Substitutions in an antibody Fv against an ArnR1-like protein

The target was the ArnR1-like winged helix-turn-helix domain-containing protein.

Target sequence: MKAGRVKKRRNRLEIISEMLEAAEKGSRRTGIMYRANLSYELLVHYMSVLRENGLLETPDERTFFPTRKGHKFLKEFGELRELQHGFARKVMLINKMLDRGR

Starting heavy and light chains, each numbered sequentially: VH: QVQLVQSGAEVKKPGSSVKVSCKTSGGDTNYNAVNWVRQAPGQGPEWMGRVLPISGITNYAQKFQGRITITADKSTSTAYMELSSLTSEDTAIYYCARASDDSPGWIFDYWGQGTLVTVSS VL: QSVLTQPPSASGTPGQRVTISCSGSSSFSSGSTVNWYQHLPGTAPKLLMSSNVGRASGVPARFSGSKSGTSASLAISGLRSEDEADYYCASFDSSLGALVFGGGTKLTVL

In silico complex, binder last:
Amino acid sequence: MKAGRVKKRRNRLEIISEMLEAAEKGSRRTGIMYRANLSYELLVHYMSVLRENGLLETPDERTFFPTRKGHKFLKEFGELRELQHGFARKVMLINKMLDRGR
Amino acid sequence: QVQLVQSGAEVKKPGSSVKVSCKTSGGDTNYNAVNWVRQAPGQGPEWMGRVLPISGITNYAQKFQGRITITADKSTSTAYMELSSLTSEDTAIYYCARASDDSPGWIFDYWGQGTLVTVSS
Amino acid sequence: QSVLTQPPSASGTPGQRVTISCSGSSSFSSGSTVNWYQHLPGTAPKLLMSSNVGRASGVPARFSGSKSGTSASLAISGLRSEDEADYYCASFDSSLGALVFGGGTKLTVL
């Protein structure tokens, strides 16, 4: 199986990251749902995941913000994405060494 | 234990700017928003804005939008608040305060000592 | 411009119980949380109460808080002279996207 771009849909970490990014300056549930491109069922599920794991908070049950842990998650996930891009670039460069005259 | 230490008092002329510093010590606080609150004589405290040092993301109160700039230097654990176009109505004690480790992030568990800014001719 | 209303002053004698109220405007709902701060002039403000009822670390048990509907209260039992200070409530207002403070209550211990 080739290390390839078989991308079907977002994984859990990508969804969580997009929701936290949507909430960075404060957001309502509907704002998070729109900006993270979520169905209502996915919104309800992941809002529960984020709150139970201490990644998202609210001072009034109306506006939601990332917690300290949520901001750390965003930082760590951004670094993970940079490593993934670097890995993919190295794979392409190495494969080009096996590509005769191209 | 966390401490916030602010720069000293300033006397300013109308139309000028002031920049107040707030240095945080006692642990890694780059993930805790630094908030700015002022209190003018005879008035209640007034939230001005905040910055999250790790990302530089800010929120500003509508009243100050356009003349406030809040920044952070995470390498020195220092936040700055700059207020431009000063008038006598900006005479106040300016405080920095950090958002707590725990939810919600609108609880300020540590405050600076305050910086008196006096605006007069 | 204060969205949260507090009495401007309160008083009591040592040993008595004093209650300081905080009343919200239209954005102060049952889901909102209220925090309380103590300010002794010449010092940094100090967090007393978080999330309506939670005492901050190091705050004596004679301080308690409550919230019902659009009203919150800070109660101080066994009043001491060192409790003479300014007291502020605060809550996040989603319509403003901002933290709002009450106008403050100056507590005098007679």

All structures and binding outcomes described here were computed, not measured.

1. Light S94->D scored far below the parent, here the starting design. In CDR-L3, the serine had hydrogen-bonded to target D60 and T63 and rested against target R62. The variant could not be placed reliably on the target. A likely reason was that aspartate replaced a hydrogen-bond donor with a negative charge beside the acidic D60.

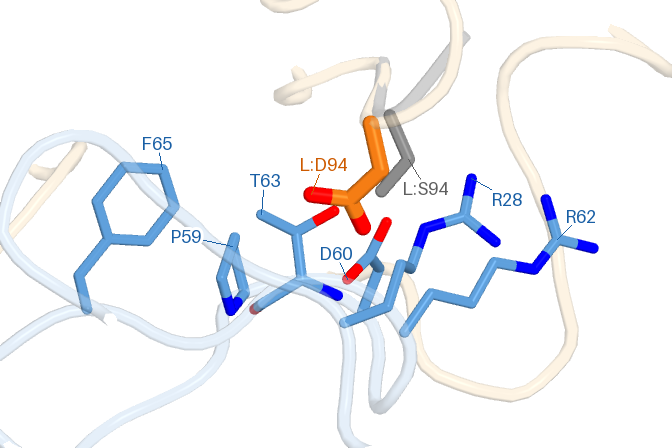
Light S94->D overlaid on the parent's pose near target D60, R62 and T63, with the old side chain gray, the new one orange and target residues blue. Here and below, any dashes link polar atoms that lie close in one sampled model; the description keeps to bonds found in a majority of the models.

2. Heavy G105->Y made the design much less likely to bind, by the model. This CDR-H3 glycine had hydrogen-bonded through its backbone to target E57, and with tyrosine no dependable complex emerged. The rigid ring may have been too bulky, or may have shifted the backbone away from E57.

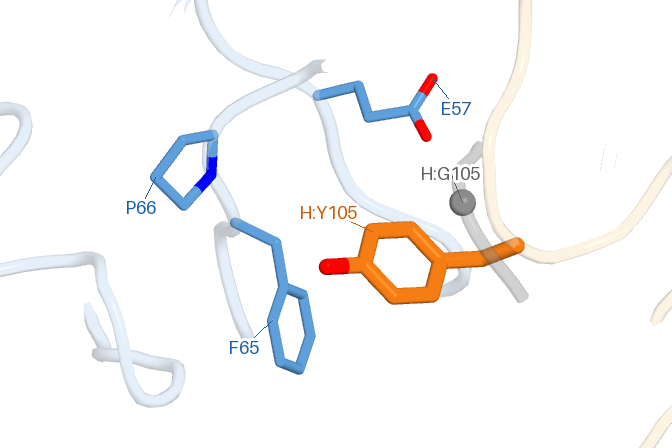
Heavy G105->Y with target E57, F65 and P66.

3. With heavy S103->N + light S94->R, the design scored far below the parent. Both serines had bonded to acidic target residues, heavy S103 to E57 and light S94 to D60. The variant's placement was uncertain. Arginine might seem a natural partner for D60, but it is long and could be repelled by target R62. Either substitution could have caused the loss.

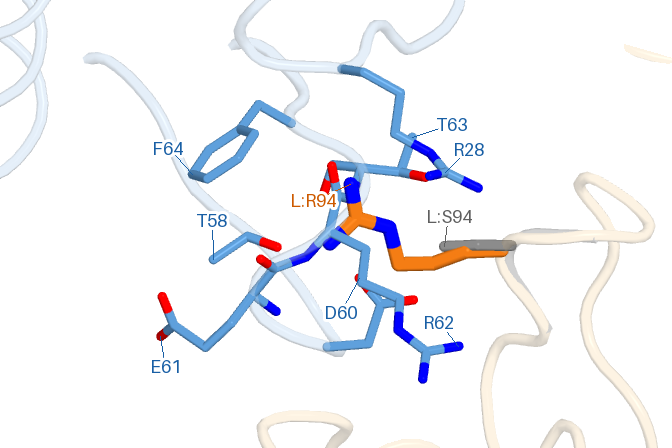
Light S94->R overlaid on the parent's pose near target R28, D60, R62 and T63.

4. By the model, heavy Y31->G + heavy D101->H was far less likely to bind. Heavy Y31 in CDR-H1 had lain against target helix residues R68, H71 and K72, while heavy D101 in CDR-H3 had formed a salt bridge with R68. No convincing pose remained, perhaps because this helix lost an aromatic cover and a complementary charge at once.

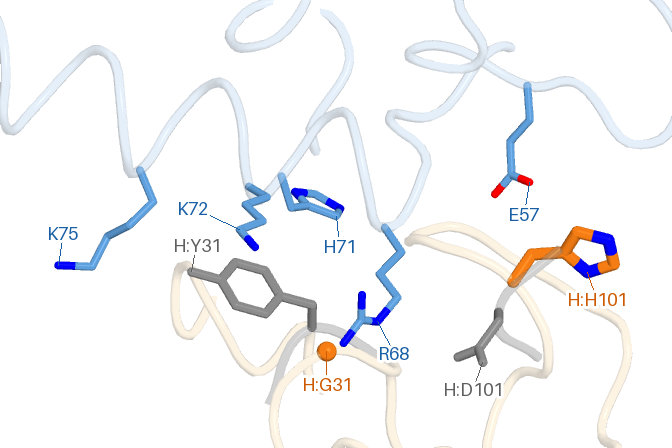
Heavy Y31->G + heavy D101->H on the parent's pose, with target R68, H71 and K72.

5. Heavy P104->T + light F92->L scored far below the parent. The CDR-H3 proline had touched target E57 and P59, and the CDR-L3 phenylalanine had fitted against target P59, T63 and F65. The model did not settle on a complex. A looser loop or the missing aromatic face could have been responsible.

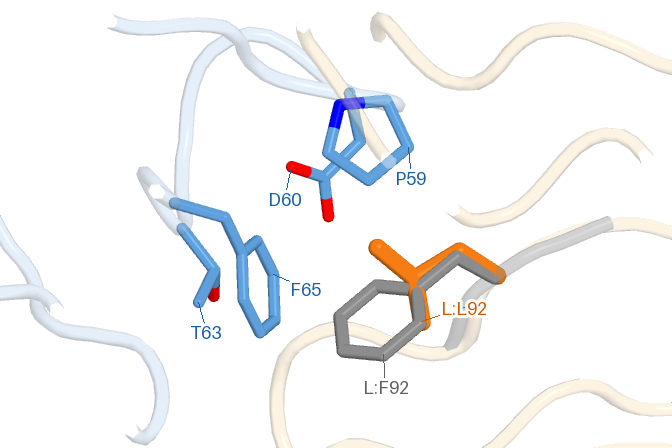
Light F92->L on the parent's pose, with target P59, T63 and F65.

6. The pair heavy G105->L + light S29->N was much less likely to bind, by the model. Leucine reached target F65, but the backbone bond to target E57 disappeared. Heavy R50 lost its contact with F65, and heavy P104 moved from target P59 toward T67 and R68. Light position 29 only grazed the target before and after. The new hydrophobic contact apparently did not repay the disturbance to CDR-H3, although leucine was not tested alone.

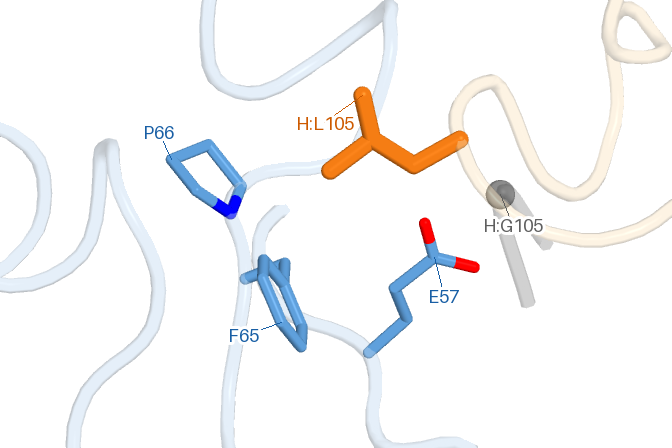
Heavy G105->L beside target E57, F65 and P66.

7. Heavy L52->F scored far below the parent. The CDR-H2 leucine had sat against target H71, and the variant had no reliable pose. Aromatic rings can stack with histidine, but this site probably lacked room for a larger, flatter side chain.

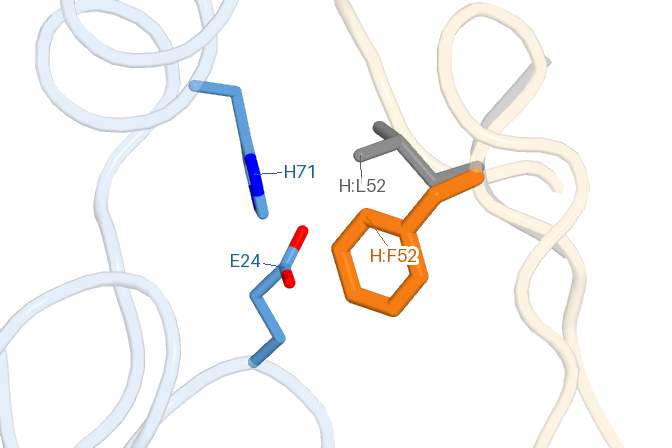
Heavy L52->F on the parent's pose, with target E24 and H71.

8. Heavy I57->V scored above the parent and was carried forward. In CDR-H2, valine lay against target E24 and K25 just as isoleucine had. A branched side chain shorter by one carbon was enough to reach them, but the unchanged contacts did not explain the gain.

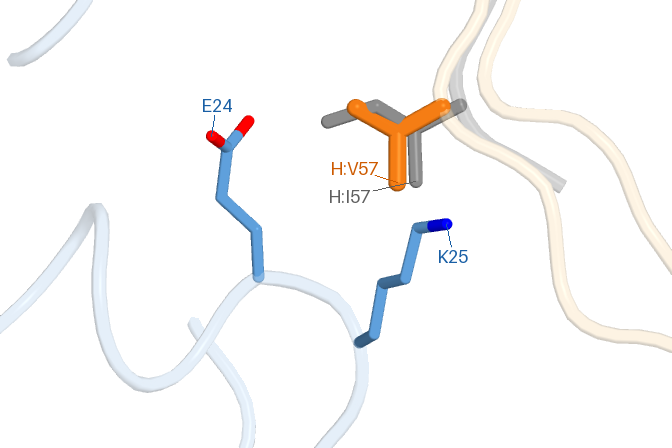
Heavy I57->V beside target E24 and K25.

9. Light F92->W + light L99->Y was more likely to bind, by the model, and became the parent. Tryptophan kept the contacts with target P59, T63 and F65, while light position 99 had no lasting target contact in either form. Heavy D28 gained a salt bridge to target R68, and heavy R50 exchanged its F65 contact for a hydrogen bond to the backbone of target E24. The broader ring may have covered its patch better, though an indirect effect of the tyrosine was also possible.

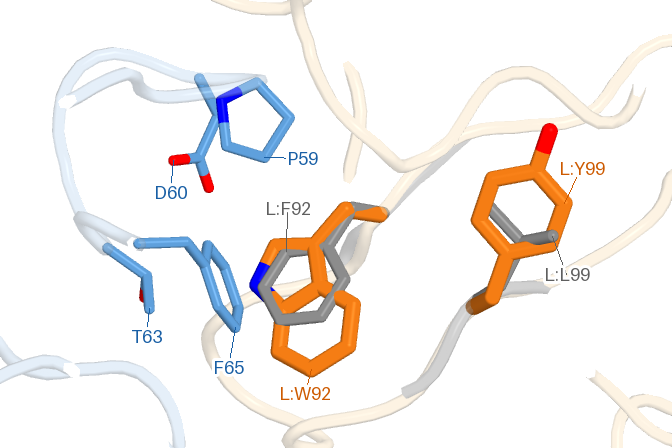
Light F92->W + light L99->Y with target P59, T63 and F65.

10. Heavy P104->L + light W92->H scored far below the parent. Both original residues had pressed against target P59, and the variant could not be positioned with confidence. As in trial 5, the loop-stiffening proline and a large aromatic ring were replaced together, so their contributions could not be separated.

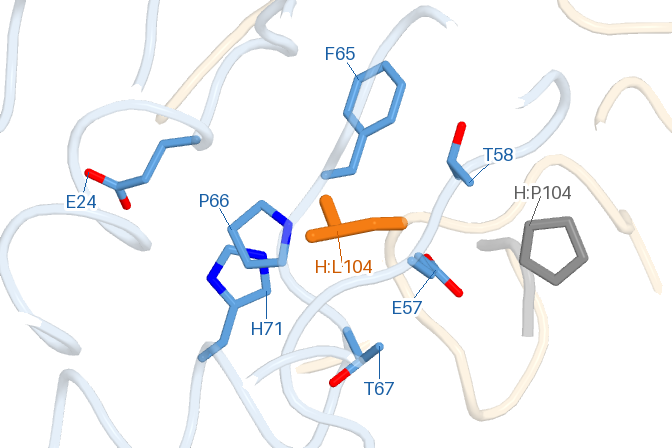
Heavy P104->L on the parent's pose, with target E57, F65 and T67.

11. Heavy S103->P + heavy G105->Q left the design far less likely to bind, by the model. Both positions had hydrogen-bonded to target E57, and no trustworthy pose was found afterward. Proline lacks serine's hydroxyl and restricts the backbone, which could have distorted CDR-H3, but this trial alone could not assign the cause.

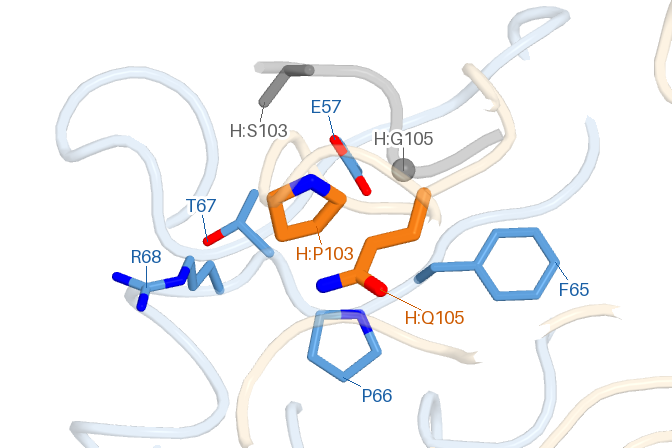
Heavy S103->P + heavy G105->Q on the parent's pose, with target E57, F65 and P66.

12. Heavy G105->Q + heavy D109->A scored above the parent, and both substitutions were kept. Glutamine preserved the backbone bond to target E57, added hydrogen bonds to E57 and the backbone of target P66, and lay against E57 and F65. Heavy position 109 made no steady target contact before or after. Among other shifts, heavy D28 gained a salt bridge to target K72, heavy R50 returned from target E24 to F65, and heavy D101 lost its salt bridge to target R68. A flexible polar side chain plausibly suited position 105, though the alanine may have contributed. The result also made proline the likelier cause of the loss in trial 11.

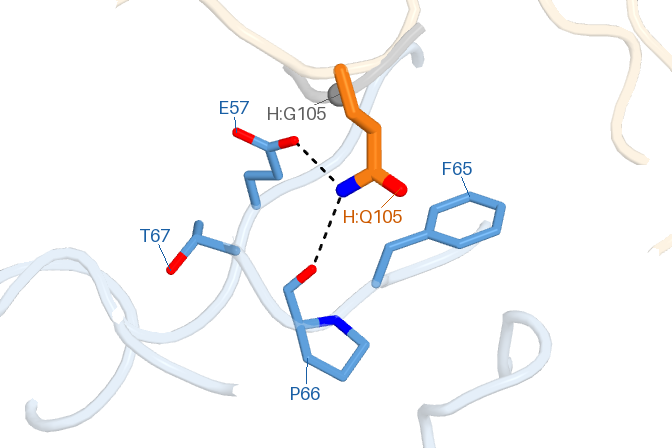
Heavy G105->Q beside target E57, F65 and P66.

13. Heavy Q105->S + light G31->S scored about level with the parent, which was retained. Heavy S105 kept the backbone and side-chain bonds to target E57 but no longer reached F65 or P66. Light S31 in CDR-L1 settled against target E61, and heavy Y31 and I54 gained contact with target K75. Either the gains offset the losses, or bonding to E57 was what mattered most at heavy position 105.

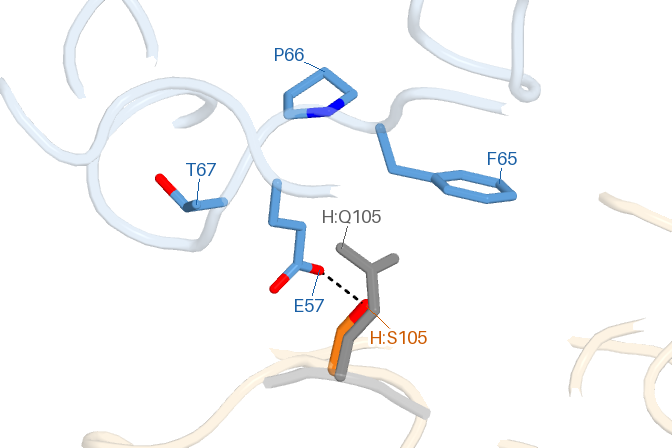
Heavy Q105->S beside target E57, F65 and P66.

14. By the model, heavy Y31->A + light S94->D was much less likely to bind. Alanine still touched target R68 but fell short of H71 and K72. Aspartate kept a hydrogen bond to target T63 and formed a salt bridge with target R28, yet sat close to the like-charged D60. This supported the repulsion inferred in trial 1, although the lost helix contacts could also have been costly.

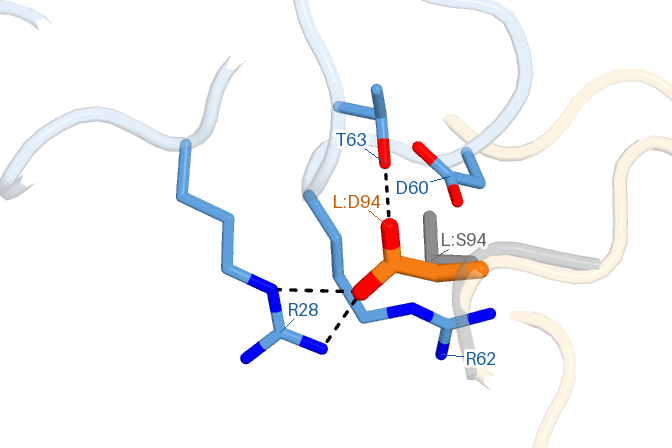
Light S94->D among target R28, D60, R62 and T63.

15. Heavy W106->T + light W92->F scored far below the parent. Both tryptophans had covered target P59 and F65, and without them the complex was poorly defined. Since earlier parents had accommodated light F92, suspicion fell mainly on the much smaller threonine in CDR-H3.

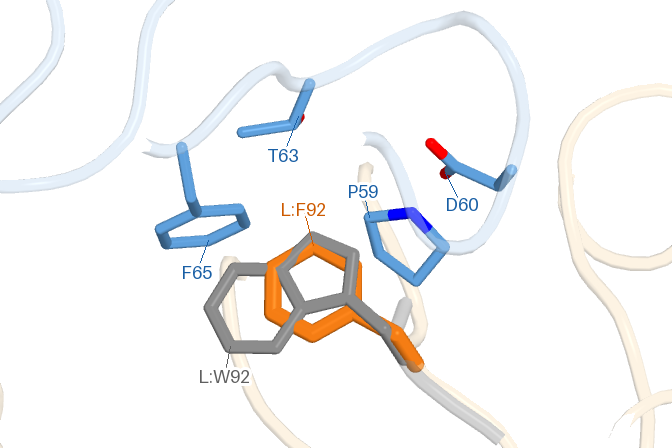
Light W92->F on the parent's pose, with target P59, T63 and F65.

16. Heavy V57->I + heavy W106->H was far less likely to bind, by the model. Valine had contacted target E24 and K25, and tryptophan target P59 and F65, but the variant gave no dependable pose. Isoleucine reversed the substitution of trial 8, yet had allowed a defined complex at the start. The smaller, more polar histidine was therefore the likelier main cause.

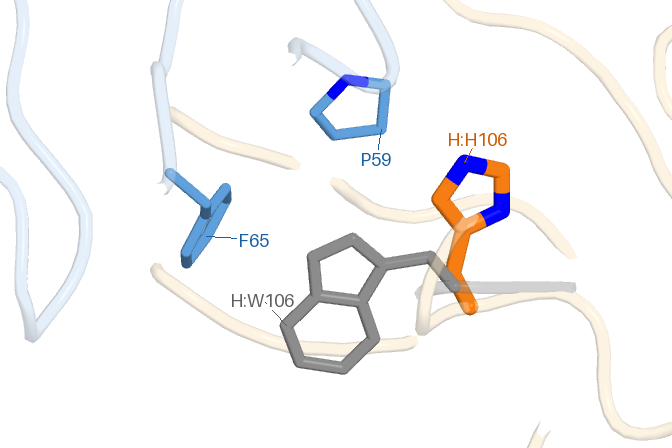
Heavy W106->H on the parent's pose, with target P59 and F65.

The best design came from trial 12 and carried heavy I57->V + heavy G105->Q + heavy D109->A + light F92->W + light L99->Y. It scored far above the start, and its interface was predicted with confidence.

Final sequences: VH: QVQLVQSGAEVKKPGSSVKVSCKTSGGDTNYNAVNWVRQAPGQGPEWMGRVLPISGVTNYAQKFQGRITITADKSTSTAYMELSSLTSEDTAIYYCARASDDSPQWIFAYWGQGTLVTVSS VL: QSVLTQPPSASGTPGQRVTISCSGSSSFSSGSTVNWYQHLPGTAPKLLMSSNVGRASGVPARFSGSKSGTSASLAISGLRSEDEADYYCASWDSSLGAYVFGGGTKLTVL

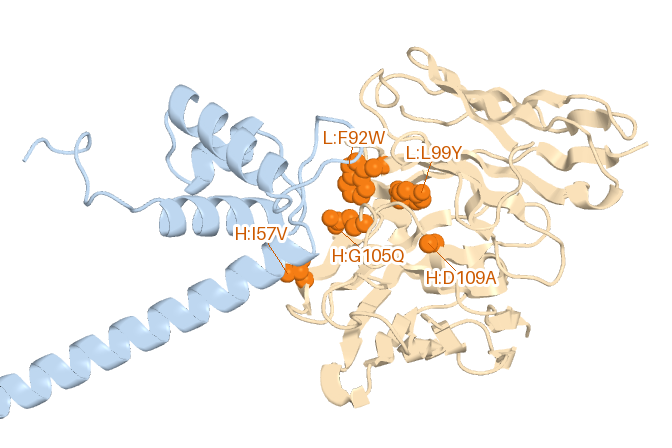
The final complex, with the target pale blue, the binder pale orange and side chains that differ from the start as orange spheres.

The predictions favored large aromatic side chains over target P59 and F65, supplied by heavy W106 and light W92. Beside this patch, they favored a neutral polar residue at heavy position 105, glutamine or perhaps serine, bonding to target E57 through both backbone and side chain. Light S94 provided a small hydroxyl for target D60 and T63. Along the target helix bearing R68, H71 and K72, the preferred design kept aromatic heavy Y31, acidic heavy D28 and D101, and aliphatic heavy L52. Against target E24 and K25, the compact heavy V57 was preferred to isoleucine.

The clearest things to avoid, each predicted from a single substitution, were aspartate at light position 94, tyrosine at heavy position 105 and phenylalanine at heavy position 52. Paired substitutions also argued, less directly, against shrinking the interface aromatics, putting leucine at heavy position 105, or replacing heavy S103 and P104, which may have held CDR-H3 in shape.